User: The target is peroxisomal trans-2-enoyl-CoA reductase from Sphingobium, or possibly one domain of it, and the binder is a 72-residue minibinder.

Target sequence: MTTLPTLLNGRHAMVAGVGDAADHVATALAALGARITRITPPSVDADIIAAAFADAQSQQGQPVDLLVHGGAPLGVGNAETVSLDVWRKGFSADIDGRFLYASAFARSRIAAHDRGAILFLLPSPRITGGRTAQLSAHGALDNLVKSLAVEWGRDGIRTNAIASHVVDGFAQATEAARASLGHLAGYILSDHGAYISGMVMGIDELPS

Starting binder: MKIEVKVYDDGSASATVYDDDGNLLAFIFYDKDGNSSAQIYYSPDLLKTFEDFFEAGDAFSEALEKVREAAR

Where do they meet?

Expert: Mostly near the target's C-terminus. The binder's fourth strand pairs with the target strand carrying Gly202 and Asp204, while its helix lies against target His183, Leu184, Tyr187 and Ile196. All structures and binding outcomes here are computed, not measured. Each mutant is made from, and compared with, the best binder so far, called the reference.

User: Following Phe54Met and Glu65Arg, how does the binder compare with the start?

Expert: It is predicted to bind better and becomes the reference. Both edits are on the helix. Met54 keeps the phenylalanine's contacts with target Leu7, Tyr187 and His192, while Arg65 rests against target Tyr195, which the glutamate only grazed. Binder Asp58 also gains a hydrogen bond to target His192. Arginine's long chain and flat tip may suit an aromatic neighbour, but neither edit can be credited alone.

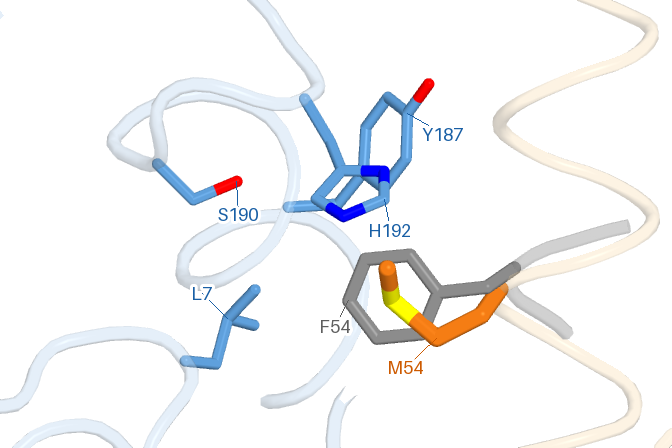
Phe54Met is shown with the old side chain gray, the new one orange, and target Leu7, Tyr187, Ser190 and His192 blue. Each close-up shows one of several predicted models, with close polar atoms joined by dashes; the description keeps to bonds found in a majority of the models.

User: Are Leu24Phe, Asp58Asn and Leu64Ile likely to make it stickier?

Expert: No, it is predicted to be less sticky, so the reference stays. There, loop residue Leu24 brushes target Leu206. On the helix, Asp58 hydrogen-bonds to target Tyr187 and His192, and Leu64 sits against target Ile196 and Met199. The mutant cannot be placed reliably, leaving it unclear whether added bulk, lost charge or altered branching is responsible.

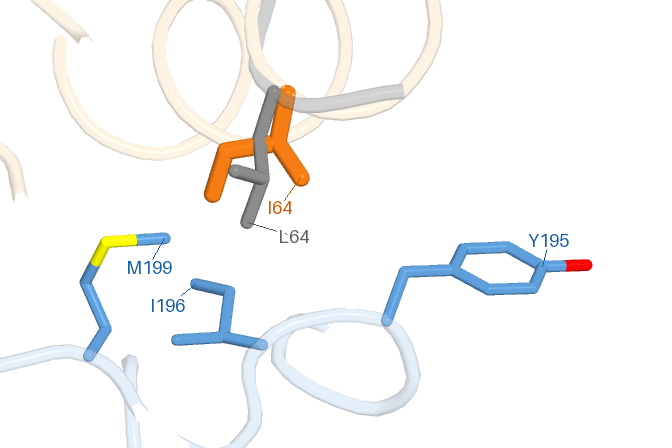
Leu64Ile is shown beside target Tyr195, Ile196 and Met199.

User: Characterise the binding outcome of Tyr42Arg.

Expert: Predicted binding is greatly impaired, and the edit is dropped. From the fourth strand, Tyr42 nestles among target Ala176, Ala177, Ser180 and Ile203, while its backbone pairs with target Asp204 and Leu206. A flexible, charged chain may fit this partly nonpolar spot poorly, though the mutant has no dependable pose to confirm that.

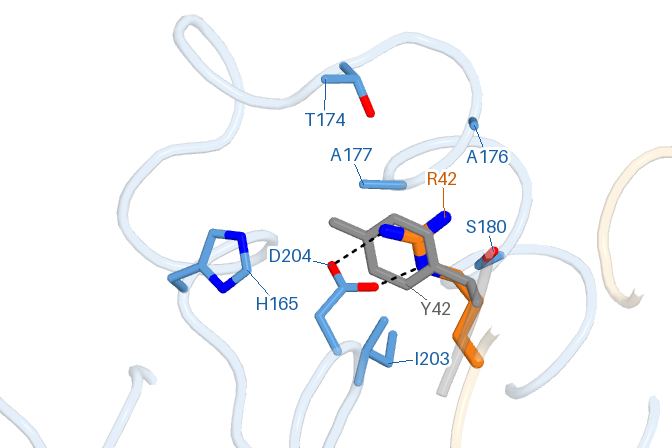
Tyr42Arg is shown among target His165, Ala176, Ala177, Ser180 and Ile203.

User: How does a mutant with Phe53Tyr, Met54Phe and Asp58Glu compare?

Expert: It is modelled to bind better, and all three helix edits carry forward. Position 53 keeps target His183 and trades Leu184 for Ser180, a plausible neighbour for a more polar ring. The restored Phe54 touches target Tyr187 and His192 but not Leu7. Glu58 keeps the hydrogen bonding to target Tyr187 and now also leans on it, perhaps through its extra length, while losing the bond to His192. Their contributions cannot be separated.

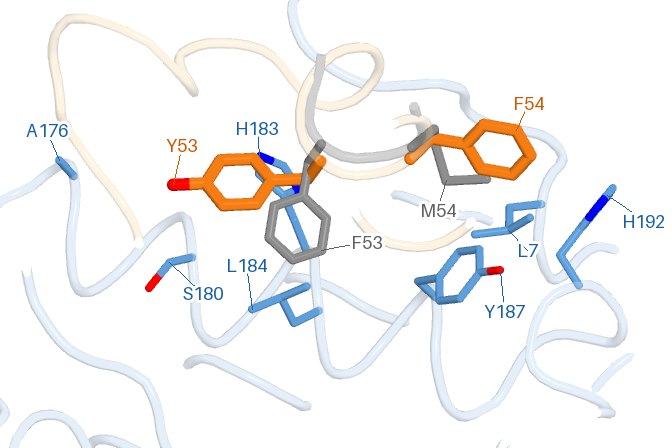
Met54Phe and Phe53Tyr are shown with target Leu7, Ser180, His183, Leu184, Tyr187 and His192.

User: Is Ile40Leu likely to make the binder stickier?

Expert: No, it is predicted to be far less sticky, so Ile40 stays. Either residue pairs its strand backbone with target Gly202 and Asp204 and touches target Leu184, but leucine loses target Met201. Isoleucine branches close to the backbone, which favors strands and may fill this space more closely.

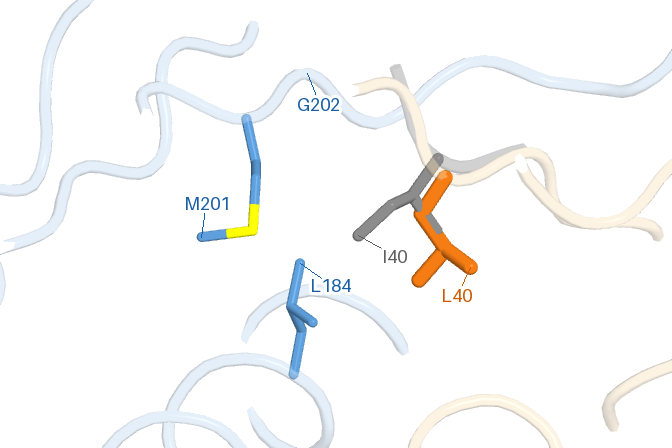
Ile40Leu is shown with target Leu184, Met201 and Gly202.

User: What is the binding outcome of Phe60Ile?

Expert: Computed binding is impaired, and Phe60 is retained. Its ring reaches from the helix to target Ile196 and Met201, whereas isoleucine only skims Ile196. Binder Ser36 also loses its backbone hydrogen bond to target Lys146. The shorter side chain probably leaves this hydrophobic patch underfilled.

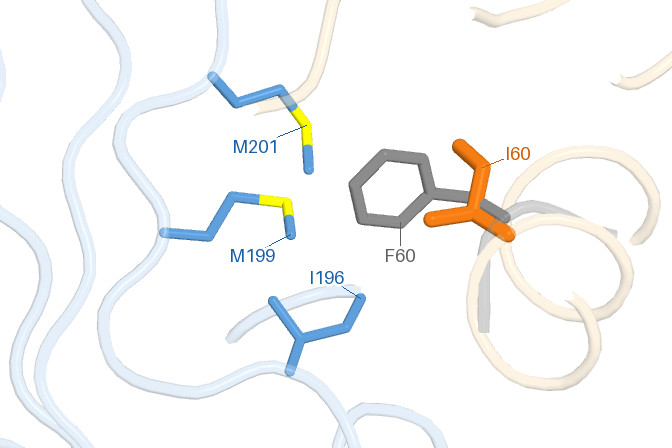
Phe60Ile is shown near target Ile196, Met199 and Met201.

User: Following Ala56Phe, how does the binder compare with the reference?

Expert: It is predicted to bind far better and becomes the new reference. Alanine at this helix position makes no lasting target contact, but phenylalanine reaches target Leu184. Burying more nonpolar surface plausibly outweighs the contact lost between binder Ser43 and target Leu206.

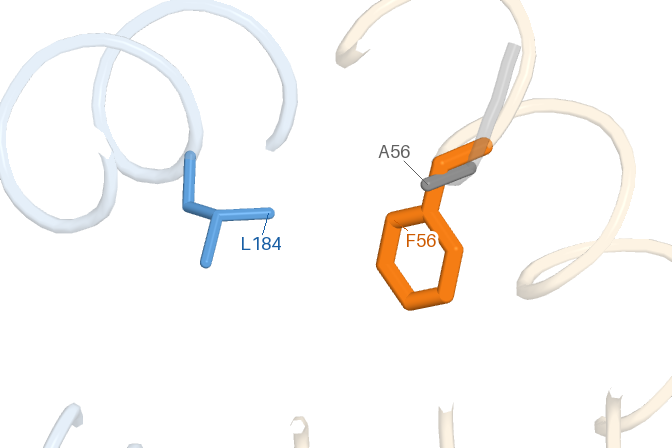
Ala56Phe is shown beside target Leu184.

User: Is Pro44Asp likely to make it stickier?

Expert: Yes, it is expected to be stickier, and Asp44 is kept. This loop position loosens its contact with target Ala176, yet nearby binder Tyr42 now touches and hydrogen-bonds to target His165. Removing the rigid proline may let the tyrosine settle differently, which would make the benefit indirect.

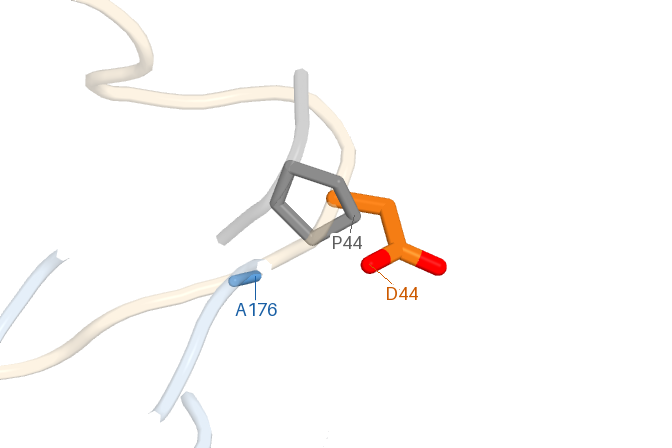
Pro44Asp is shown beside target Ala176.

User: Characterise the outcome of Ala38Met.

Expert: Modelled binding is severely impaired, so Ala38 remains. Its methyl group meets target Met201, and its backbone pairs with target Gly202. The mutant has no trustworthy placement, but one possibility is that methionine is too large to fit where the strands join.

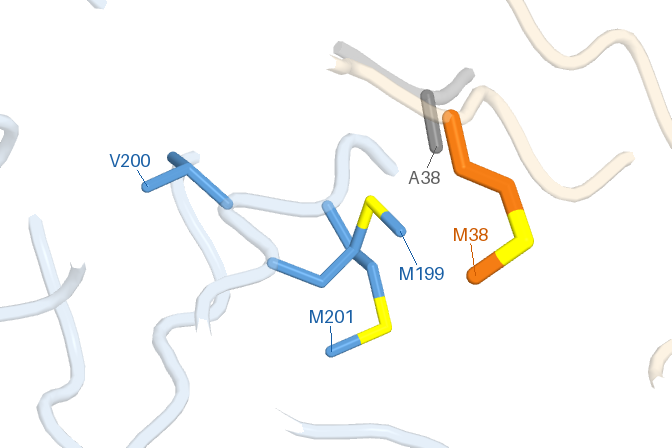
Ala38Met is shown with target Met199, Val200 and Met201.

User: How does the binder compare after Lys48Ala?

Expert: It is predicted to bind far worse, and Lys48 stays. This loop lysine only grazes target Ala179 and His183, and alanine makes no persistent contact. Elsewhere, binder Leu24, Ser36 and Ala38 lose contacts with target Leu206, Lys146 and Met201, respectively. The lysine's own contacts do not explain so large an effect.

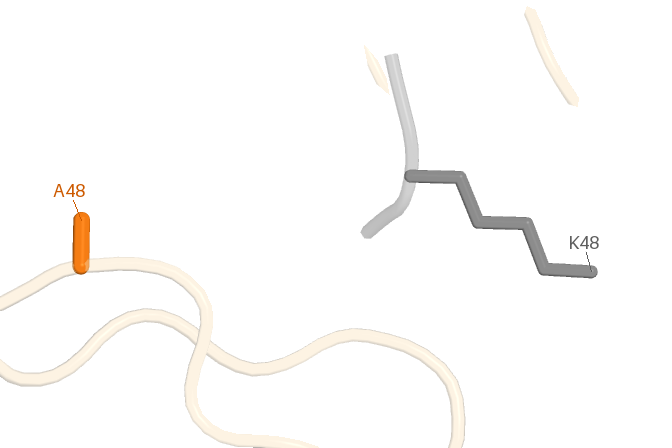
Lys48Ala is shown with the old binder laid onto the new pose and no target residue close enough to draw.

User: Would Tyr42Phe make it stickier?

Expert: No, it is computed to be much less sticky, and the edit is discarded. Phenylalanine preserves the backbone pairing and most ring contacts, including target Ala176, Ala177 and Ile203, but neither touches nor hydrogen-bonds to target His165. Since only the hydroxyl is removed, that group appears important when a ring occupies this spot.

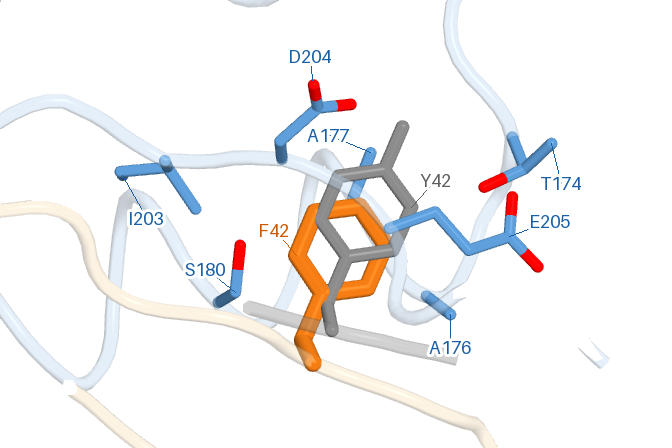
Tyr42Phe is shown among target Ala176, Ala177, Ser180, Ile203, Asp204 and Glu205.

User: What is the outcome of Ser36Leu with Phe54Met?

Expert: Predicted binding is strongly impaired, so neither is kept. On the strand, Leu36 still touches target Met199 but lacks the backbone hydrogen bond to target Lys146. Met54 adds target Leu7 to its position's contacts, while binder Glu58 loses its backbone bond to target Tyr187. Methionine at 54 also occurs in an earlier favorable mutant, so suspicion leans toward Leu36, though the surrounding sequence differs.

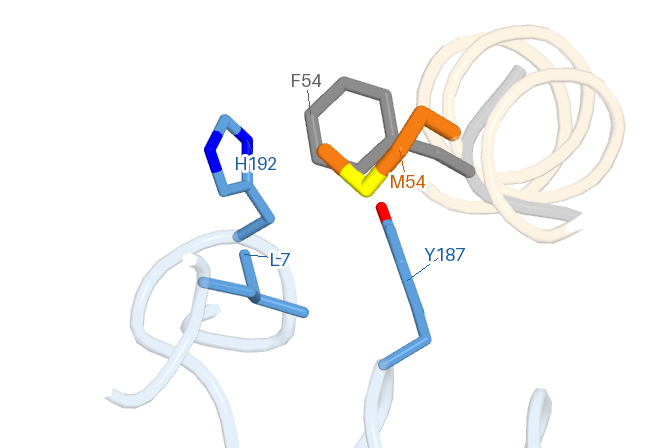
Phe54Met is shown with target Leu7, Tyr187 and His192.

User: Following Ser36Leu, Tyr42Met and Glu51Asp, how does it compare?

Expert: It is modelled to bind far worse, leaving the reference unchanged. Leu36 again loses the bond to target Lys146. Met42 touches only target Ser180, giving up the tyrosine's broad contacts and backbone pairing. On the helix, the shorter Asp51 no longer reaches target Leu4. Loosening both ends of the strand could explain this, but no edit is isolated.

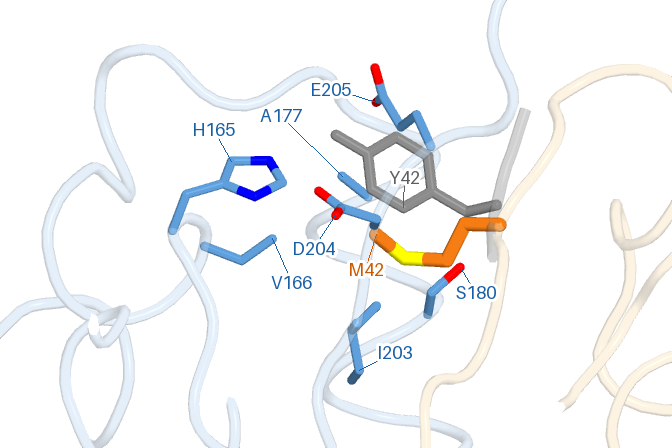
Tyr42Met is shown among target His165, Ala177, Ser180, Ile203 and Asp204.

User: Are Leu24Met, Ser36Trp and Tyr41Lys likely to make it stickier?

Expert: No, it is predicted to be far less sticky, and none carries forward. Met24 has a looser hold on target Leu206 than leucine has. Trp36 keeps target Met199 but loses the Lys146 bond. On the strand, Lys41 keeps target Leu206, loses Pro207 and forms a salt bridge with Asp204. Binder Tyr42 also parts from target His165. The new charge pair apparently cannot offset the combined losses.

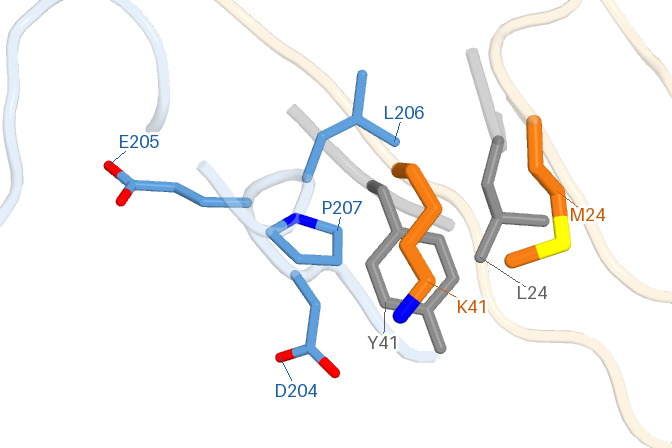
Tyr41Lys and Leu24Met are shown with target Asp204, Glu205, Leu206 and Pro207.

User: Characterise the outcome of Ala38Ser with Tyr53Trp.

Expert: Computed binding is greatly impaired, and both are dropped. Ser38 keeps the backbone pairing with target Gly202 but loses Met201. Trp53 touches target Ser180, His183 and Leu184, as Tyr53 does in the current reference, while binder Tyr42 loses its hydrogen bond to target His165. Either a polar group beside methionine or a bulkier ring against the target helix could be responsible.

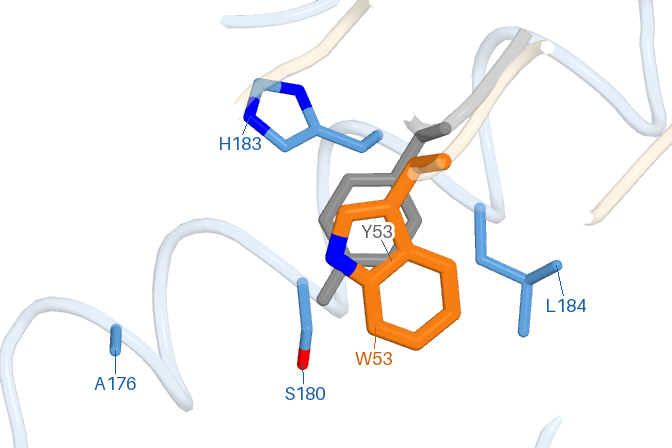
Tyr53Trp is shown with target Ala176, Ser180, His183 and Leu184.

User: How does the binder compare after Ser36Glu?

Expert: It is predicted to bind comparably, so Ser36 stays. Glutamate keeps both the contact with target Met199 and the backbone bond to target Lys146, which the leucine and tryptophan mutants lack. This position may tolerate polar side chains of different sizes. Binder Ala38 loses target Met201 here too, suggesting that this loss alone need not be costly.

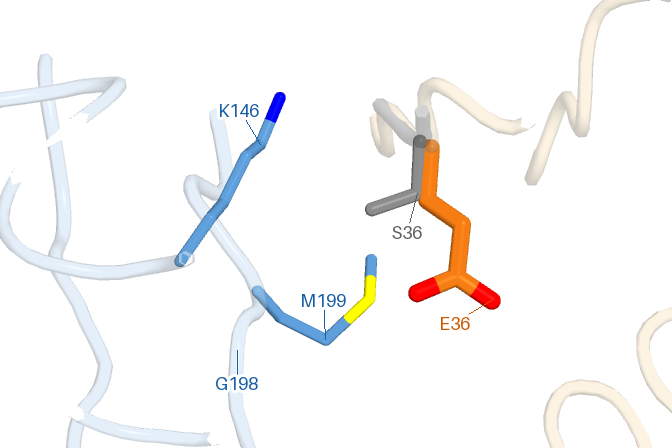
Ser36Glu is shown near target Lys146, Gly198 and Met199.

User: Is Tyr42Ala likely to make it stickier?

Expert: No, it is expected to be less sticky, and Tyr42 remains. Alanine loses all the ring's contacts and the bond to target His165, retaining only a backbone hydrogen bond to target Asp204. The vacated space probably accounts for the decline, but the contacts do not explain why it is milder than with phenylalanine.

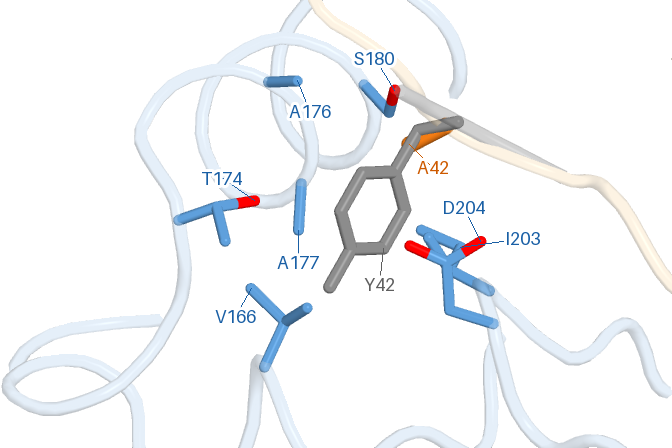
Tyr42Ala is shown among target Ala176, Ala177, Ser180, Ile203 and Asp204.

User: Which design is best overall?

Expert: The reference established by Pro44Asp, which also carries Phe53Tyr, Ala56Phe, Asp58Glu and Glu65Arg, with position 54 back to phenylalanine. It is predicted to bind far better than the start, and its interface is modelled with confidence.

Final binder: MKIEVKVYDDGSASATVYDDDGNLLAFIFYDKDGNSSAQIYYSDDLLKTFEDYFEFGEAFSEALRKVREAAR

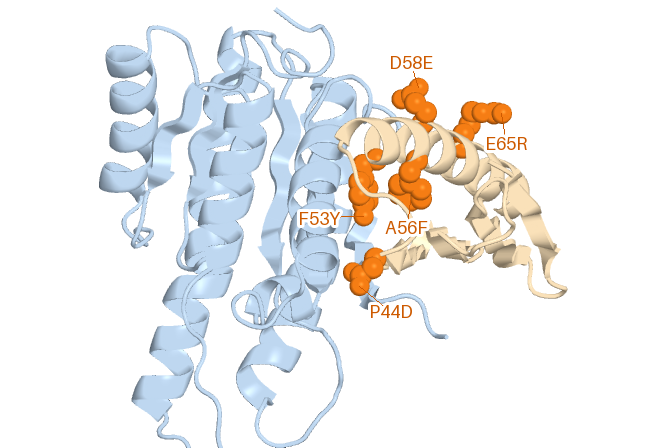
The whole final complex is shown with the target pale blue, the binder pale orange, and side chains that differ from the start as orange spheres.

User: What does this target want from a binder?

Expert: The predictions favor a strand paired with target Gly202, Asp204 and Leu206 and carrying closely fitted side chains: small alanine at 38, branched isoleucine at 40, and tyrosine at 42 to reach target His165. Serine or glutamate serves at 36. In the following loop, they prefer aspartate to proline at 44 and, for unclear reasons, lysine to alanine at 48.

On the helix, they favor aromatic rings over the target's hydrophobic surface, most clearly Phe56 against target Leu184 and Phe60 against target Ile196 and Met201. Binder Tyr53, Glu58 and Arg65 meet target His183, Tyr187 and Tyr195, respectively, although their support comes only from combined edits.

The predictions argue against methionine at 38, shifting the branch at 40, shortening the side chain at 60, or replacing Tyr42, even with phenylalanine. They favor adding bulk where a small helix residue falls short of nonpolar target surface, while leaving the strand pairing intact.